# Design review: a minibinder against a cytoplasmic protein

The binder covers a largely nonpolar surface where a helix of the target lies beside its β-strands, with charged side chains around the margin. The target is identified only as a cytoplasmic protein, and the sequence may be one domain of it.

Target: MNHSEQTLRLTGTGPTKERAFGAVMRQVQSAAAGKDGGVTFRVEPLALEVVSAAEHRRTERFLGVLFPRKRVHYEITMKVRVRITSLDLDSVDFAVREERLKLTQHLLHMR

Starting 84-residue minibinder: MSKSSKKTAYLFPLKLNGKDQVLIVLVDENGDVVGVALVPPKKIKGLKDYDVKIITSDKELAEEVIKQLEKLGIPYEVKYSSSQ

Modelled complex:
């Protein structure tokens, strides 16, 4: 088992504050898994810092002038320090097992 | 492991726009995020099936979270994220 620490700087957006924070937290899982690292078992958050948090408000209008509607979305940037627990595949000893072959080879030679 | 493992709830006390908040991140036994909530400390609820971990760099910021968990009788572990 390998343990490593990383600090990730991630931005998430969403129509609610919870969705924006959730977008960051889902990215933590993905970003920590890496491309070609071993099998990741666990990503544990160790520290969290909100770098910026913004609420963006817009007024939308149908046909430019009708039925004004307010739209809100949130944009949150965080630094998240994580501990990653992974299995290094090169450290795993795989047992070699030979599979039994059916006697089809014998039957093929009966001609 | 073949044993049943408990889900984890990570609680991050935060101050946003001068208001005390808690970011709650719910993680299943596979390590996947299954829920996220942002609530005032006094609105914390529903954590009885979780191993609760408070992650904080500041004891004062965490005090209201700790008070609320103790009021609810929810066991917790505090992890301080100060520099090592």
């Amino acid at each position: 088992m390998n343990h490593s620490e990383q600090t990730l700087r991630l931005t998430g957006t969403g129509p609610t504050k919870e969705r924006a924070f959730g977008a960051v937290m889902r990215q933590v899982q993905s970003a920590a898994a890496g491309k070609d690292g071993g099998v990741t078992f666990r990503v544990e958050p160790l520290a969290l810092e909100v770098v910026s948090a913004a609420e963006h408000r817009r007024t939308e209008r149908f046909l430019g002038v009708l039925f004004p509607r307010k739209r809100v979305h949130y944009e949150i940037t965080m630094k998240v320090r994580v501990r990653i627990t992974s299995l290094d595949l090169d450290s795993v000893d795989f047992a070699v097992r030979e599979e039994r072959l059916k006697l089809t080879q014998h039957l093929l030679h009966m001609r | 492991m073949s044993k049943s493992s408990k889900k984890t709830a990570y609680l991050f006390p935060l101050k946003l726009n001068g208001k005390d908040q808690v970011l709650i991140v719910l993680v299943d036994e596979n390590g996947d995020v299954v829920g996220v909530a942002l609530v005032p400390p006094k609105k914390i609820k529903g954590l009885k099936d979780y191993d609760v971990k408070i992650i904080t760099s500041d004891k004062e910021l965490a005090e209201e979270v700790i008070k609320q968990l103790e009021k609810l009788g929810i066991p917790y572990e505090v992890k301080y994220s100060s520099s090592q």

All structures and outcomes here are computed predictions, not assay measurements.

At the start, the binder's strands lie across target E18, F21, G22 and M25 on the helix and reach the target stretch from E44 to L48. Every change is made in the binder, on the best design so far, called the template.

## 1. L23F

The L23F design looks like a worse binder than the template in the prediction. Binder L23, on strand 2, rests against target F21. With the larger, aromatic side chain, no reliable complex emerges, so contacts cannot explain the loss. The template stays.

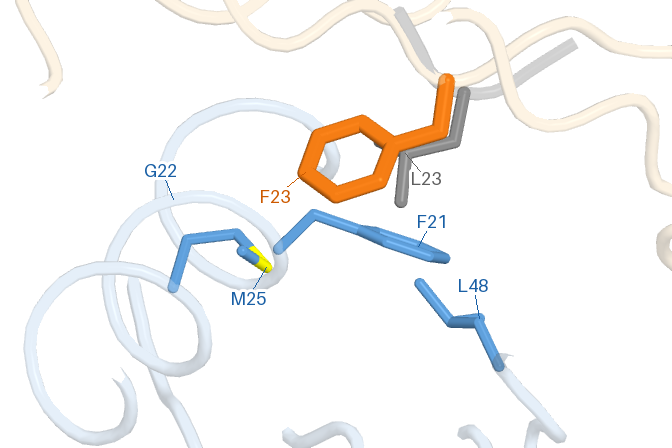
L23F with target F21, G22, M25 and L48; close-ups show the old side chain in gray, the new one in orange and target residues in blue. The close-ups each come from a single predicted structure, whose polar contacts are dashed; the text counts only contacts that most of the models share.

## 2. L14V/I55F/K79Y

The predicted verdict on L14V/I55F/K79Y is strongly destabilizing for binding. In the template, binder L14 meets target F21, binder I55 meets target L46, and binder K79 grazes target E44. The new design cannot be placed with confidence, and no single change can be blamed. None is kept.

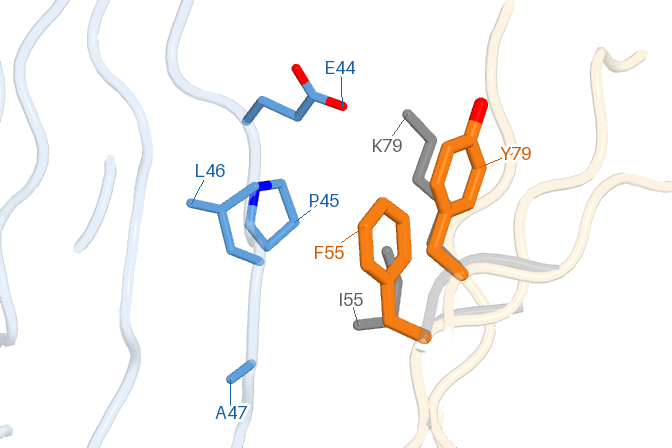
I55F and K79Y, laid onto the template's pose, with target E44, P45, L46 and A47.

## 3. L38I

The computed effect of L38I on binding is about neutral. On binder strand 3, leucine contacts target E18 and F21, whereas isoleucine contacts target K17 and F21. These equally sized aliphatic side chains seem to trade comparable packing. The template keeps L38.

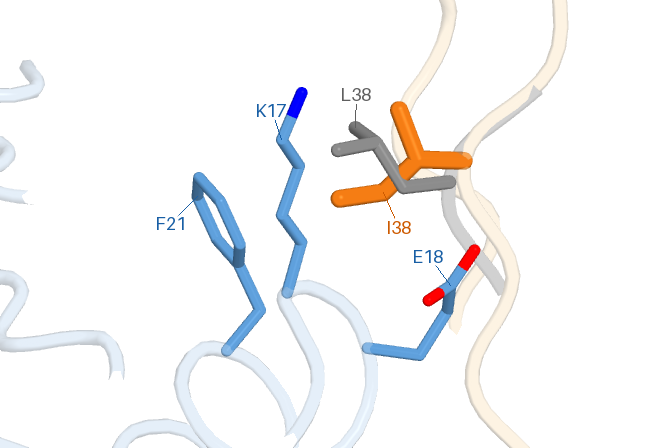
L38I with target K17, E18 and F21.

## 4. G31Q

Against this target, G31Q is predicted to be favorable. Binder G31, in a loop, only brushes target Q29. Glutamine makes a backbone hydrogen bond to that residue, hydrogen-bonds to the backbone of target F41 and V43, and lies against target R42. Its amide probably helps by reaching polar groups that glycine cannot. This design becomes the template.

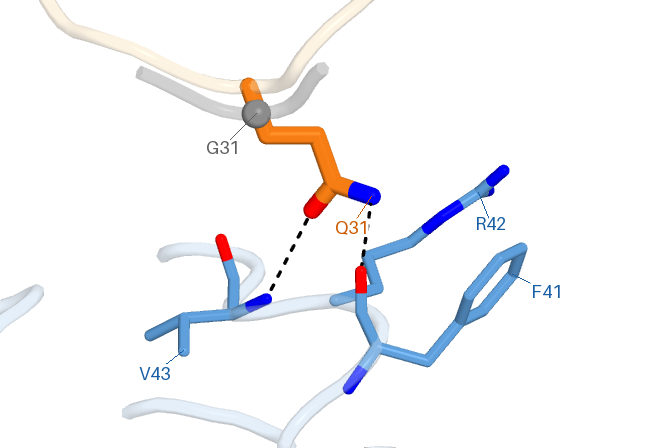
G31Q with target F41, R42 and V43.

## 5. F12Q/L14M/L23F

Compared with the template, F12Q/L14M/L23F has much weaker predicted binding. Binder F12 covers target P45 and L48, binder L14 touches target F21 and V50, and binder L23 also meets target F21. After the changes, the binding mode is uncertain. A polar glutamine may suit that nonpolar patch poorly, but its effect is not isolated. The template stands.

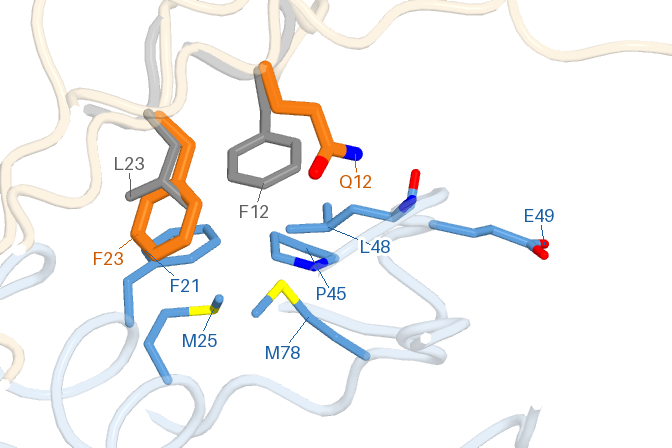
F12Q and L23F, overlaid on the template's pose, with target F21, M25, P45, L48, E49 and M78.

## 6. L23F/V33I/S57K

The L23F/V33I/S57K design is modelled to bind far less tightly than the template. Binder F23 keeps target F21 and adds target M25 and L48. Binder position 33 moves from target R26 to M25, while position 57 has no lasting contact either way. Elsewhere, binder L14 loses target V50, and binder Q31 loses its hydrogen bond to target V43. Those losses may outweigh the new packing. The changes are dropped.

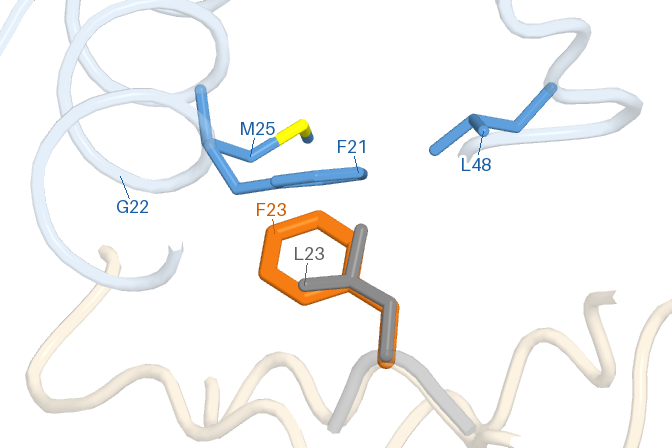
L23F with target F21, G22, M25 and L48.

## 7. L23F

L23F alone, now on the G31Q template, looks like a far worse binder in the prediction. Leucine's contact with target F21 again gives way to a complex that cannot be modelled reliably. Phenylalanine by itself is thus disfavored in both backgrounds, and the template is unchanged.

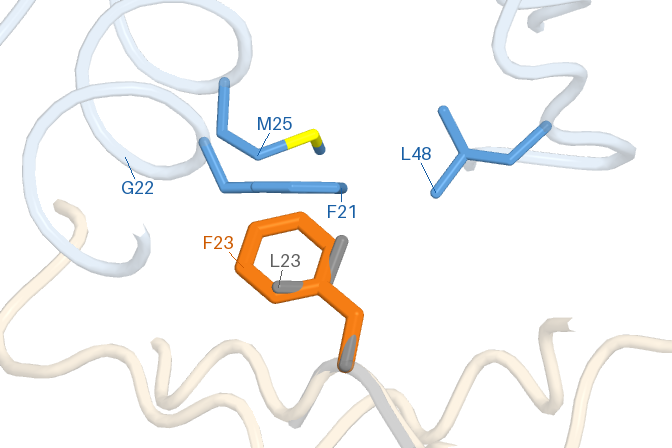
L23F beside target F21, G22, M25 and L48.

## 8. V36A

For V36A, the computed verdict is strongly destabilizing for binding. Binder V36, on strand 3, sits against target F21 and G22, and the alanine design has no dependable placement. Removing two methyl groups may leave the helix poorly covered in this particular template, which keeps its valine.

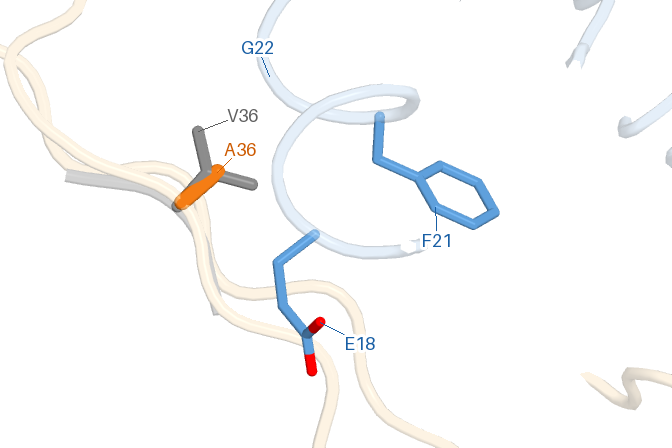
V36A with target E18, F21 and G22.

## 9. L23F/V33I/A37R

The predicted effect of L23F/V33I/A37R on binding is an improvement. Binder F23 now reaches beyond target F21 to V50, I76 and M78, a nonpolar cluster well suited to a phenyl ring. Binder position 33 trades target R26 for M25. Binder A37 skims target E18, and R37 likewise only skims target E18 and F21.

Neighboring contacts shift too. Binder F12 gains target A47, binder V36 gains target M25, binder L14 exchanges target F21 and V50 for L48, and binder L16 leaves target F21. The ring's different seating may explain the contrast with design 6, though arginine's slight contacts do not show why it arises. All three changes enter the template.

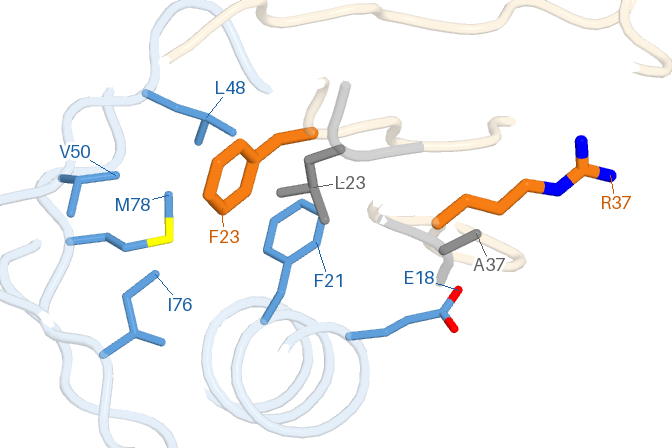
L23F and A37R with target E18, F21, L48, V50, I76 and M78.

## 10. Y10L/V36A/V39A

Against the target, Y10L/V36A/V39A is computed to be favorable. Binder L10 preserves tyrosine's contact with target P45. Binder A36 retains target F21 and M25 but gives up G22, and binder position 39 has no stable contact before or after. Binder Q31 gains a hydrogen bond to target R42, and binder I33 reaches target P45.

Smaller side chains may let the rearranged interface settle. Given design 8, alanine at binder position 36 appears to depend on its surroundings, or the other changes offset its cost. This design becomes the template.

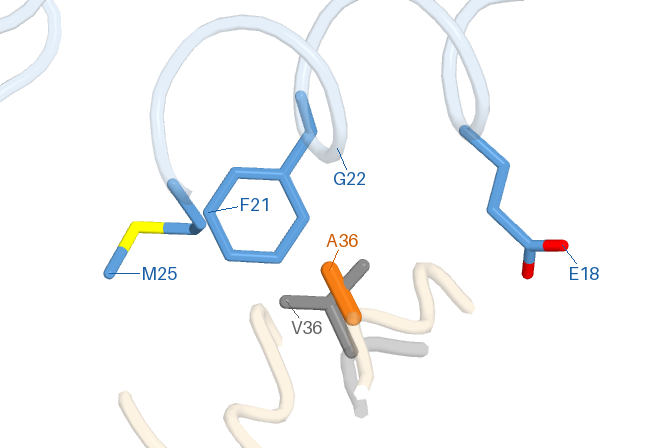
V36A with target E18, F21, G22 and M25.

## 11. D51L/S57K/D58N

Set against the template, D51L/S57K/D58N is roughly equivalent in predicted binding. None of these binder positions holds a persistent target contact before or after, which probably explains why removing two negative charges and adding a positive one matters little. The changes are not carried forward.

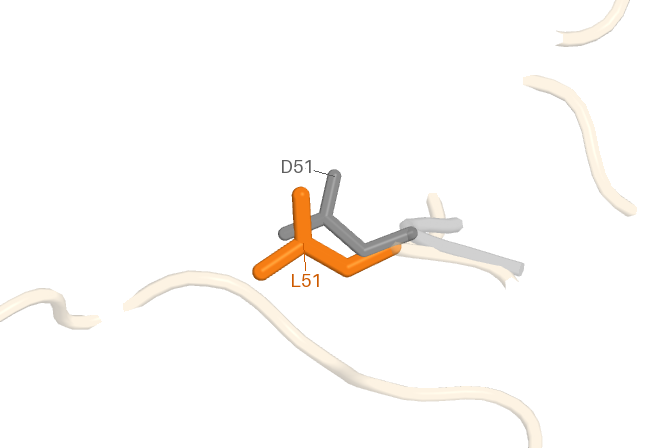
D51L, with no target residue close enough to be drawn.

## 12. L14M/F23Y/A36I

The L14M/F23Y/A36I design is expected to bind far less tightly than the template. Beforehand, binder L14 meets target L48, binder F23 sits among target F21, L48, V50, I76 and M78, and binder A36 meets target F21 and M25. No trustworthy arrangement is found afterward. A buried tyrosine hydroxyl or crowding by isoleucine could be responsible. The template stays.

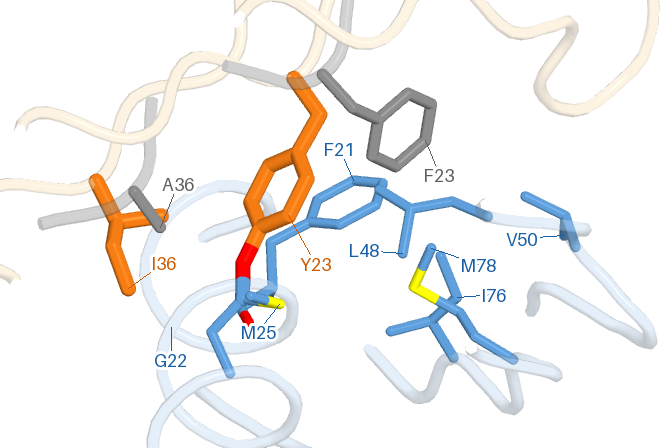
F23Y and A36I with target F21, G22, M25, L48, V50, I76 and M78.

## 13. D32S/A36I/L38K

In the prediction, D32S/A36I/L38K looks like a much worse binder than the template. Binder D32 hardly reaches target Q29, but binder A36 lies on the target helix, and binder L38 contacts target K17 and E18, with a backbone hydrogen bond to the latter. The new complex is unresolved. Added bulk against the helix, or a positive charge beside target K17, may be the cost. Nothing is kept.

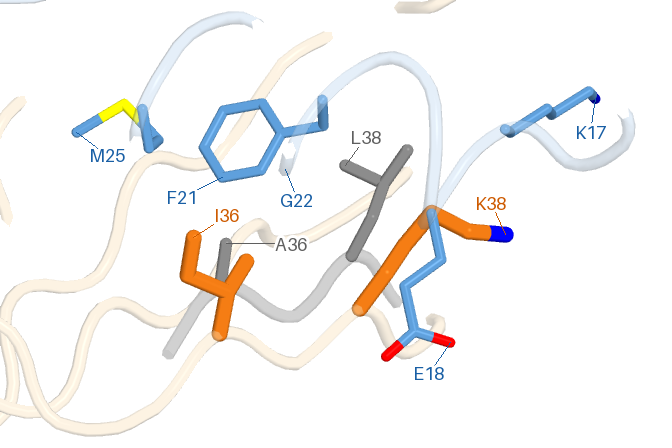
A36I and L38K with target K17, E18, F21, G22 and M25.

## 14. L10W/F12M/L14M

The modelled verdict on L10W/F12M/L14M is strongly destabilizing for binding. These binder strand 1 residues together cover target P45, A47 and L48, and their replacements yield no convincing complex. Tryptophan may be too large, and flexible methionines may fit less snugly, but the effects cannot be separated. The template stands.

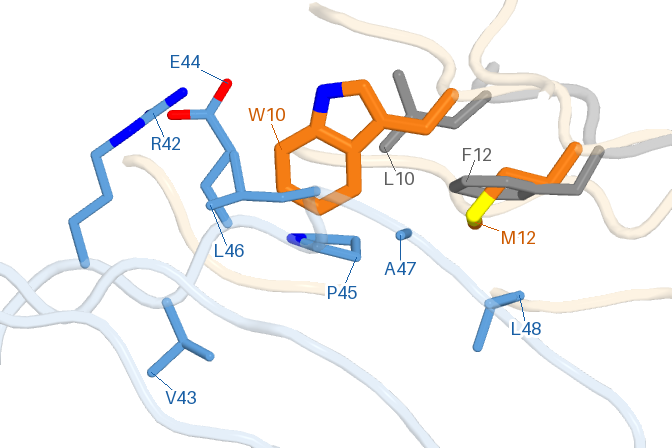
F12M and L10W with target R42, V43, E44, P45, L46, A47 and L48.

## 15. F23Y/A36R/R37F

The effect of F23Y/A36R/R37F on predicted binding is a large reduction. Binder F23 and A36 occupy the nonpolar surface around target F21, whereas binder R37 makes only glancing contact. The new contacts cannot be assigned with confidence. Taking a hydroxyl and a charged arginine out of water and onto that surface is plausibly costly. The changes are dropped.

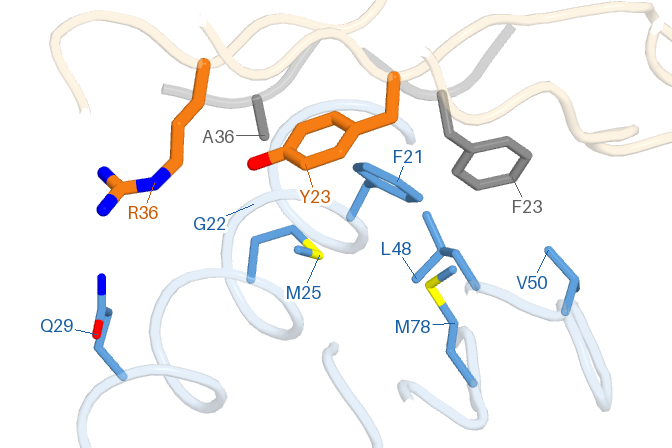
F23Y and A36R with target F21, G22, M25, Q29, L48, V50 and M78.

## 16. L10I/F23M/L38R

Against this target, L10I/F23M/L38R is predicted to be highly unfavorable. Binder I10 still meets target P45. Binder M23 retains target F21 but loses L48, V50, I76 and M78. Binder R38 keeps target K17 and the backbone hydrogen bond to target E18, but no longer packs against the latter. Although binder L14 picks up target V50, losing the ring's reach is a likely contributor. The template is retained.

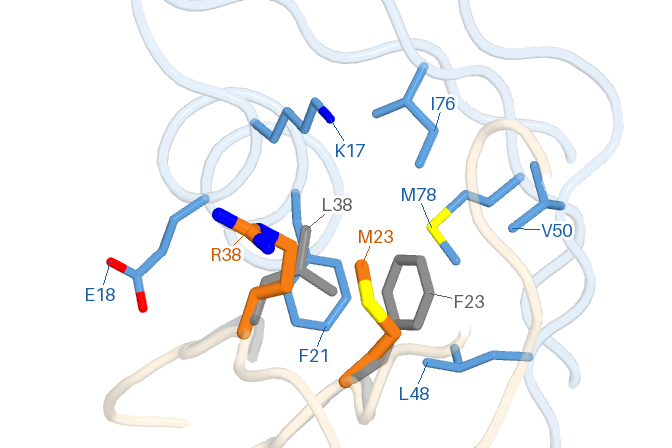
F23M and L38R with target K17, E18, F21, L48, V50, I76 and M78.

## 17. F12Y/S81M/S82Y

Relative to the template, F12Y/S81M/S82Y has far weaker computed binding. Binder F12 rests on target A47 and L48, binder S81 has no consistent contact, and binder S82 just brushes target R81. The changed binder cannot be positioned reliably. A hydroxyl on the nonpolar patch may be the problem, though the bulkier loop residues could also matter. The template stays.

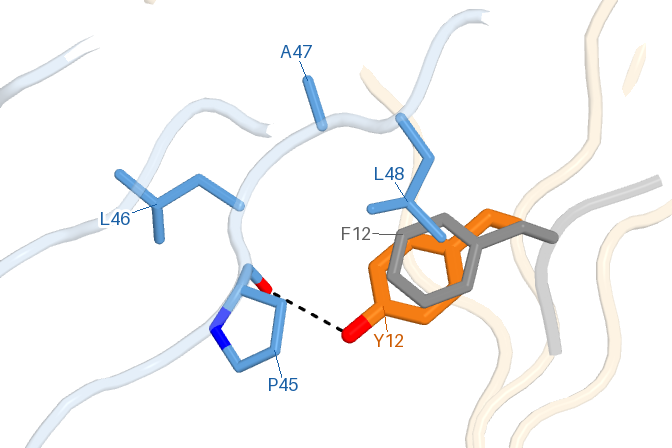
F12Y with target P45, L46, A47 and L48.

## The overall best design

Design 10 is the best overall, carrying Y10L/L23F/G31Q/V33I/V36A/A37R/V39A. Its predicted binding is far better than that of the start, and its interface is modelled with confidence.

Final sequence: MSKSSKKTALLFPLKLNGKDQVFIVLVDENQDIVGARLAPPKKIKGLKDYDVKIITSDKELAEEVIKQLEKLGIPYEVKYSSSQ

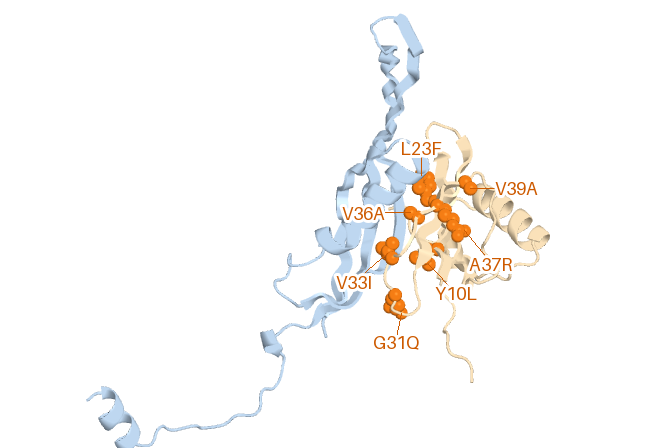
The whole final complex, with the target pale blue, the binder pale orange and side chains that differ from the start as orange spheres.

## What this target wants from a binder

The predictions favor a nonpolar sheet face with phenylalanine at binder position 23, seated among target F21, L48, V50, I76 and M78. That preference depends on context: L23F is unfavorable alone and appears in an improved design only alongside V33I/A37R.

Around it, the favored binder has hydrophobic L10, F12, L14 and L16 along target P45, A47, L48 and V50, and aliphatic binder V25, I33, A36 and L38 against the target helix. Binder position 36 appears to need a small side chain, with alanine accepted only in the later combination. At the edge, glutamine at binder position 31 supplies hydrogen bonding around target R42, and it is the only change predicted to help on its own.

The predictions disfavor combinations that put polar groups at binder positions 12 or 23, methionine at 14 or 23, larger residues at 36, or positive charge at 38. These warnings come from grouped changes, so each is provisional. The changes tried together at binder positions 51, 57 and 58, outside the interface, bring no predicted gain.